A surface of short helices and loops, with nonpolar side chains lying among acidic and basic ones, poses a chemical problem: a binder has to cover the nonpolar parts while compensating any polar group it takes out of water. The site here belonged to a YdhG-like domain-containing protein from an unclassified Sphingopyxis, and the binder was a nanobody. All structures were modeled, so every effect on binding is a prediction and not a measurement.

Target sequence: MSGQNEVDRFFETLSHPLKAEMEKTREIIMAASPQLTETVKWGGPSFEYRETLATFSPRVKDCVALVFHDGEPFMERFPFLEAGPKGKAYAKFRSMEDVERHRSDLGALVTAFVLNMESV

Starting nanobody: EVQLVESGGGVVQPGRSLRLSCAASGFTLSSDTMHWVRQAPGKGLEWIGNIRSGGYLLYNPSLKSLVTISRDDSTNTLYLQMNSLRAEDTAIYYCARVYKSPRGSLEVYWGKGTLVTVSS

Here is the predicted structure of the unmutated complex.
């Protein structure tokens, strides 16, 4: 029933060279704040707190690509982010070691998004 | 220089209460939204709640009955009152400031944290 969500079903059928890395990235994001929810939007898992914070881009096959939809303001403090169009920023991980190396920074970034959305 | 210094942590028995302090310097605490967050061993950062510039409070619904946030503008100090502590409340507690620069960069300032251990 509610124990398997859209994102679980997405991963069950996913064919991606870095599936395990993507699943670990999902785990890190969801663990960073218990207030997040997850869904599937634009063909990829999306993570939400009041608004969509980040979305995987599974069409990118050579890395785990994660789009932070309003990520540009965070780039100075989180230099692992790469600039994208229209205020977006990307996190890209190329191996499990790469994901684990960025575990703390990714968690901090997610928390910073949550805090920003709660600020007036 | 912005600094946030948490204090008041320690070892407490289950069922007891504890008040944590966050001394802020380098900015006026009441001008910004200030947050409390915590990190239990091996877990991500959990948002506890905030106090906004106008004094409005918002809490994580799962913690709302156990915590109270307040501030003293004359001493530029933020407080977290915690009641009926449980072992699961063992964590490092941080205060945090989210600041948006005039150029649009978002900066998150964290204190060093104060450890609360709830143990019999």

Numbering runs sequentially along each chain and follows no antibody scheme. At the start, the nanobody's CDR1 and CDR2 met the target near E118 and S119, while CDR3 reached target P73, F74, E76, A112, L115 and N116. Framework residues L45, E46, W47 and W110 extended the interface. Each trial changed the nanobody and was compared with the parent sequence, meaning the best design up to that point.

Trial 1 made the change R52->F and ranked lower than the start. In CDR2, R52 had formed a salt bridge with target E118, although it also lay near the like charge of target R50. Phenylalanine cannot pair with a carboxylate, which may explain the decline, but the variant could not be placed reliably on the target.

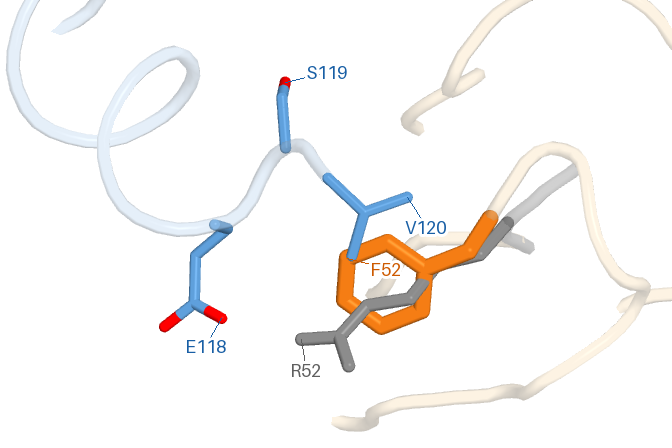
R52->F is overlaid on the parent's pose near target E118, S119 and V120, with the old side chain gray, the new one orange and target residues blue. The close-ups each come from a single predicted structure, whose polar contacts are dashed; the discussion ignores those that don't recur across predictions.

Trial 2 combined R52->L with S105->F, and the pair ranked lower. These changes removed both the charge that paired with target E118 and the CDR3 hydroxyl that hydrogen-bonded to target E76. The resulting binding mode was uncertain, and the two effects could not be separated here.

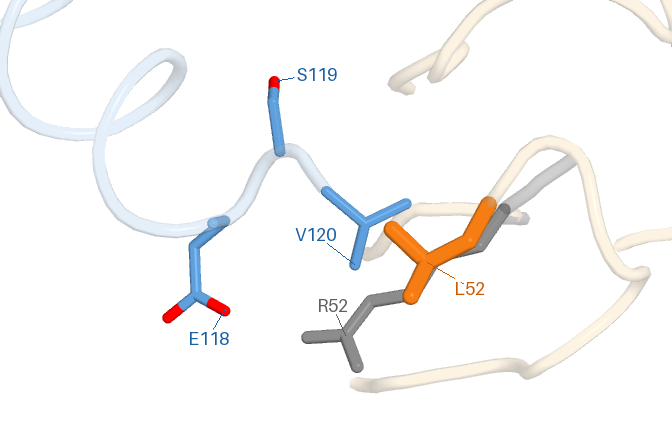
R52->L is overlaid on the parent's pose beside target E118, S119 and V120.

In trial 3, R52->Y together with Y109->H ranked lower. Y109, in CDR3, had only grazed target R77. Tyrosine at 52 could offer a hydrogen bond but no positive charge, and no dependable complex emerged. Loss of the arginine was the common thread so far, and the start remained the parent sequence.

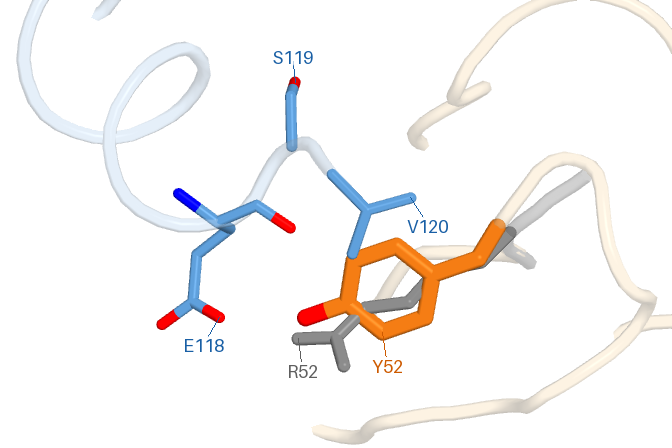
R52->Y is overlaid on the parent's pose beside target E118, S119 and V120.

Trial 4, K100->R, ranked far higher. The CDR3 lysine had held no lasting contact, whereas arginine lay against target P73. Elsewhere, nanobody W47 traded packing on target Q35 for a backbone hydrogen bond, and nanobody R52 gained a hydrogen bond to the backbone of target V120. The broad, flat guanidinium group may have helped seat the loop and, through it, the wider interface. This variant became the parent sequence.

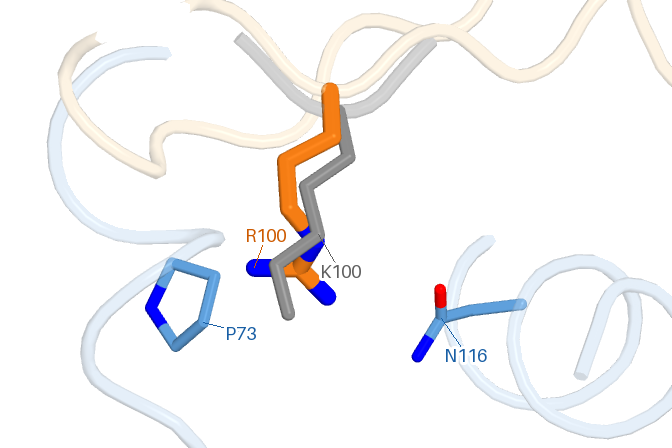
K100->R is shown with target P73 and N116.

Trial 5 introduced R103->K, which ranked lower. The CDR3 arginine had made a salt bridge with target E76, but lysine found no steady partner. Since the charge was unchanged, arginine's reach and its ability to donate paired hydrogen bonds probably mattered.

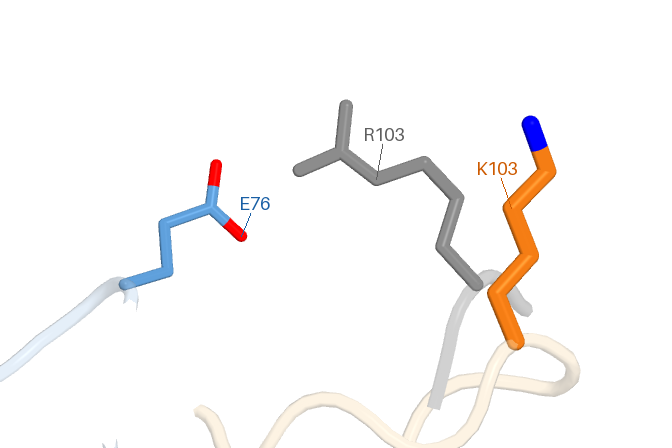
R103->K is shown with target E76.

With S105->T and V108->Y, trial 6 ranked far lower. Nanobody S105 had both touched and hydrogen-bonded to target E76, while V108, also in CDR3, had rested on target A112. The variant had no trustworthy placement. A tyrosine ring might crowd the helix where valine had fitted, but neither change was tested alone.

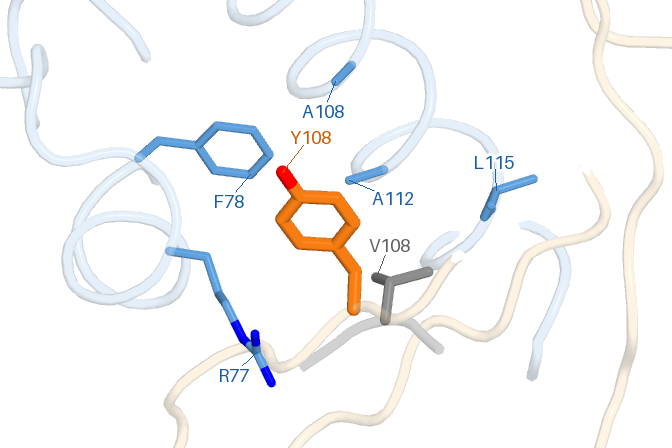
V108->Y is shown among target R77, F78, A108, A112 and L115.

Trial 7 changed L58->R and ranked higher. The CDR2 leucine had scarcely reached target E118, and arginine formed a salt bridge with it. The new charge also sat close to target R50, but attraction to the glutamate apparently outweighed that repulsion. R58 joined R100 in the parent sequence.

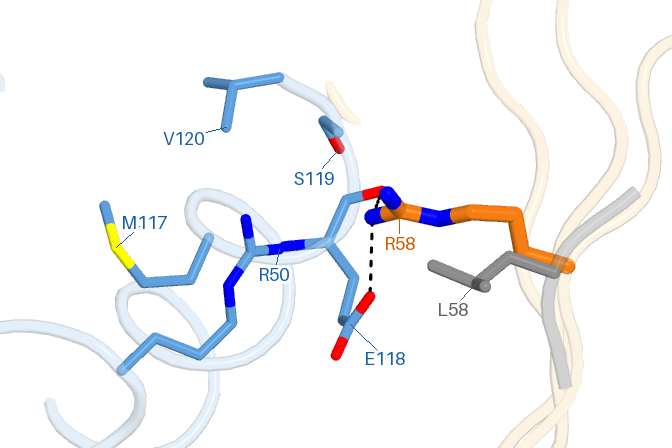
L58->R is shown with target R50 and the stretch from M117 to V120.

Trial 8 tested S105->F alone and ranked about level with the parent sequence. The hydrogen bond to target E76 disappeared, while the ring packed against target P73 and E76. Added packing plausibly made up for the lost bond. This also pointed to R52->L as the costlier change in trial 2, although the background differed. Serine was retained.

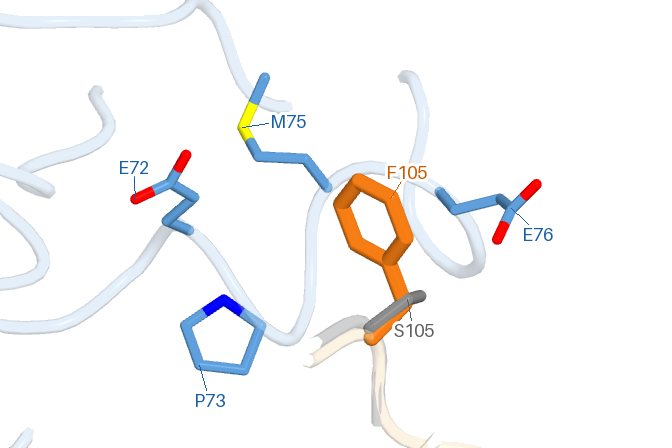
S105->F is shown beside target E72, P73, M75 and E76.

The pairing of L106->F and V108->I in trial 9 ranked lower. In CDR3, L106 had nestled against target P73, F74, A112 and N116, with a main-chain hydrogen bond to P73. Phenylalanine lost both interactions with P73, and neighboring S105 let go of target E76. Isoleucine kept target A112 and added L115. The larger side chains may have displaced the loop, though the share of each was unresolved.

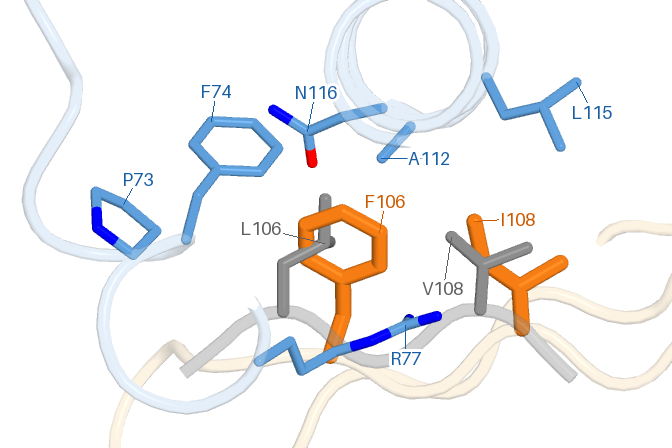
L106->F and V108->I are shown with target P73, F74, R77, A112, L115 and N116.

Trial 10, H35->I, ranked far lower. This CDR1 histidine had lain against target L115 and E118 while hydrogen-bonding to target S119. Isoleucine offers neither a flat ring nor a polar side-chain atom, so it probably could not fill that double role. Its own contacts could not be modeled with confidence.

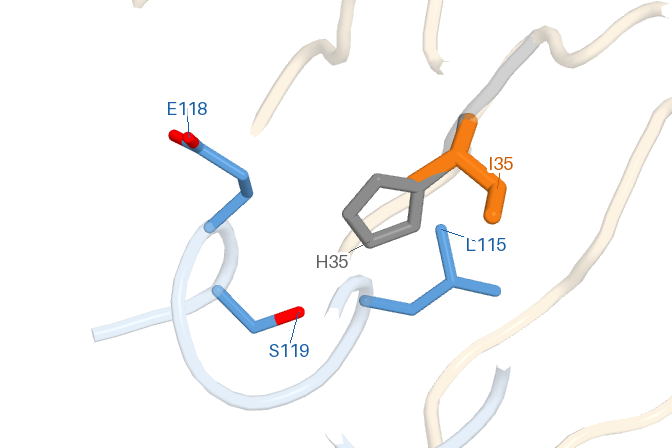
H35->I is overlaid on the parent's pose near target L115, E118 and S119.

In trial 11, E107->Q left the ranking essentially unchanged. The CDR3 glutamate had been close to the like charge of target E76, and glutamine merely brushed target E76 and R77. Removing an apparent repulsion brought no clear predicted benefit, perhaps because the nearby target R77 had already offset it. The parent sequence kept E107.

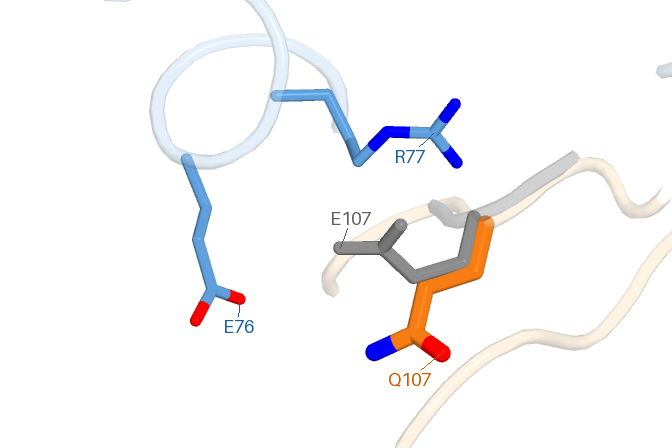
E107->Q is shown with target E76 and R77.

Trial 12 made the changes R100->K and L106->F and ranked lower. In the parent sequence, R100 now hydrogen-bonded to target N116, and lysine lost that link. Phenylalanine preserved the main-chain bond to target P73 this time but gave up target A112. Nanobody S105 also lost its packing on target E76, while V108 gained target L115. The decline agreed with the earlier preference for arginine over lysine at 100, though either change could have contributed.

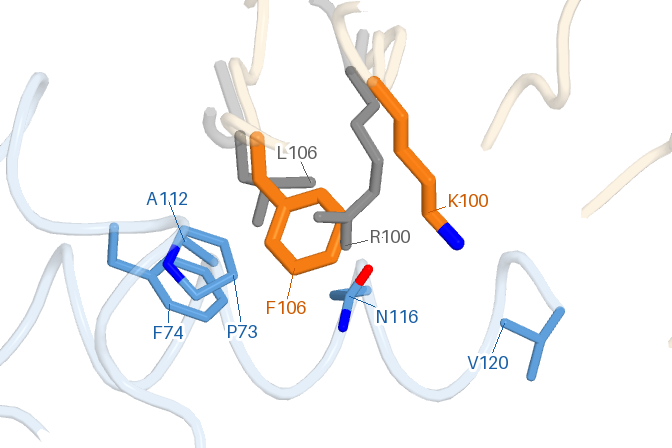
R100->K and L106->F are shown with target P73, F74, A112, N116 and V120.

The change in trial 13, E107->P, ranked far lower. Like glutamine, proline removed the negative charge near target E76, yet this variant had no well-defined position on the target. Because glutamine had been tolerated, the backbone was the likelier cause: proline restricts main-chain angles and lacks an amide hydrogen, which could distort CDR3.

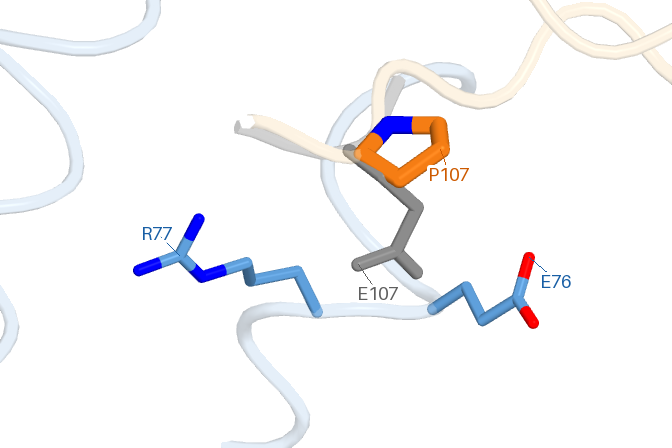
E107->P is shown with target E76 and R77.

Trial 14 paired R100->H with L106->T and ranked higher. Histidine maintained the hydrogen bond to target N116. Threonine kept the main-chain bond to target P73 and the packing on P73, F74 and N116, but no longer reached A112. Nanobody V98 gained contact with target S119, while E46 and S105 lost packing on target P34 and E76, respectively. These contacts did not clearly explain the gain, and neither change could be credited alone. Both entered the parent sequence.

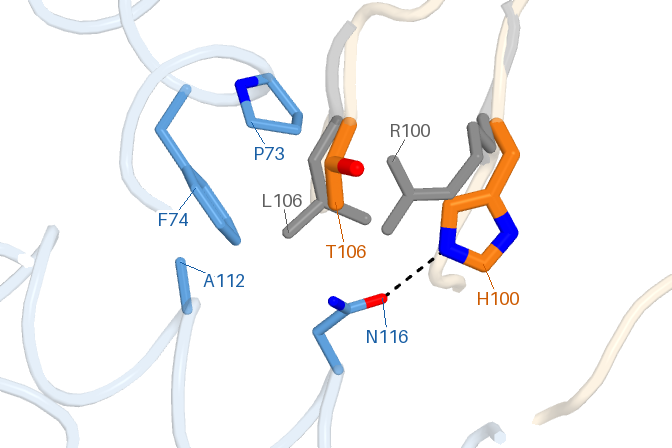
R100->H and L106->T are shown with target P73, F74, A112 and N116.

In trial 15, T106->F ranked far lower. The ring reached target A112 but lost both the packing and the main-chain bond at target P73. Nanobody R58 lost a hydrogen bond to the backbone of target E118, and E107 drew away from target E76 and R77. New packing by nanobody E46 and S105 did not compensate. As a single change, this suggested that a bulky ring fitted poorly at 106.

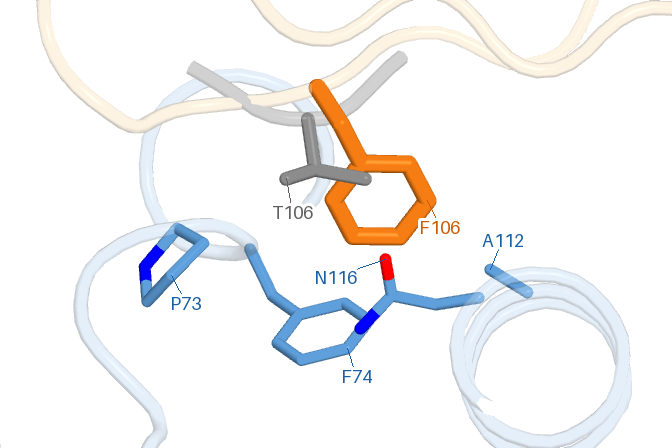
T106->F is shown with target P73, F74, A112 and N116.

Trial 16 combined R52->N with T106->F, and the result ranked far lower. R52 had been hydrogen-bonding to the backbone of target E118, S119 and V120, whereas the shorter asparagine made no lasting contact. Phenylalanine kept the main-chain bond to target P73 but exchanged packing on that residue for A112. Among other shifts, nanobody G44 gained a main-chain bond to target A31, and V108 moved from target A112 to L115. Since T106->F alone had already caused a large drop, the cost of asparagine remained unclear.

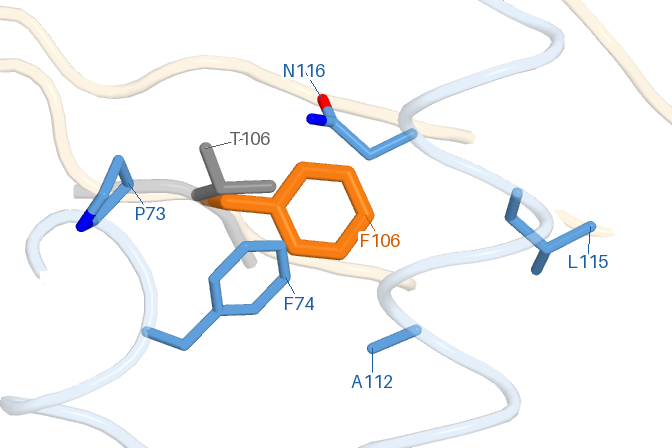
T106->F is shown with target P73, F74, A112, L115 and N116.

Trial 17 introduced T106->R and ranked far lower. Arginine retained threonine's contacts and even added a hydrogen bond to target N116. The losses lay elsewhere: nanobody R58 lost its bond to the backbone of target E118, V98 left target S119, and E107 left target R77. Accommodating the long side chain may have shifted the nanobody enough to outweigh the local gain.

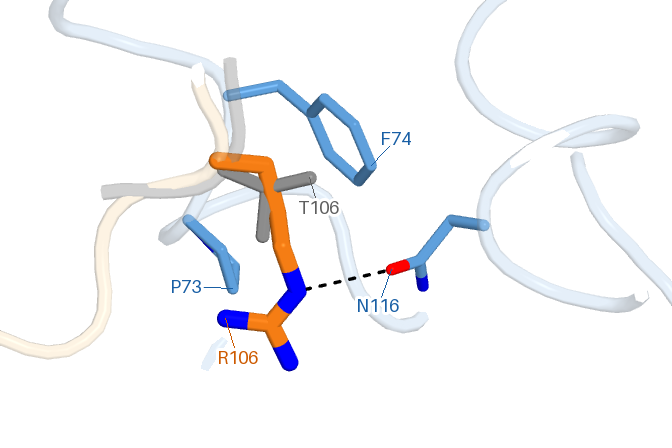
T106->R is shown with target P73, F74 and N116.

The best design overall came from trial 14 and differed from the start by L58->R, K100->H and L106->T. It ranked far higher than the start, and its interface was predicted with confidence.

Final nanobody: EVQLVESGGGVVQPGRSLRLSCAASGFTLSSDTMHWVRQAPGKGLEWIGNIRSGGYLRYNPSLKSLVTISRDDSTNTLYLQMNSLRAEDTAIYYCARVYHSPRGSTEVYWGKGTLVTVSS

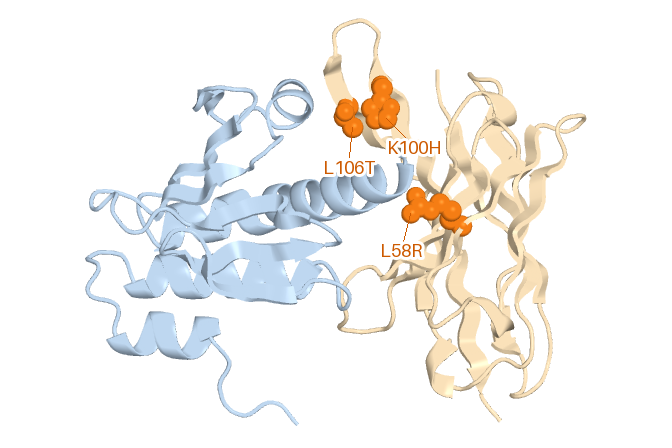
The whole final complex is shown with the target pale blue, the nanobody pale orange and the side chains that differ from the start as orange spheres.

Taken together, the predictions favored a binder with polar anchors around a nonpolar center. Near the target's C-terminal end, they favored arginine at nanobody position 52 to bond with the backbone from E118 to V120, arginine at 58 to pair with target E118, and histidine at 35 to pack against the helix and bond to target S119. In CDR3, they favored histidine or arginine at 100, within reach of target N116, arginine at 103 for target E76, and a modestly sized residue at 106 beside target P73, with T106 and H100 the best combination tried. Nanobody L45, V98, V108 and W110 covered target T111, A112 and L115, although none was varied alone.

Positions 105 and 107 were more permissive, accepting phenylalanine and glutamine, respectively. The predictions disfavored phenylalanine or arginine at 106, proline at 107, isoleucine at 35 and every tested variant lacking R52. They also disfavored lysine at 100 or 103, where positive charge alone was not enough.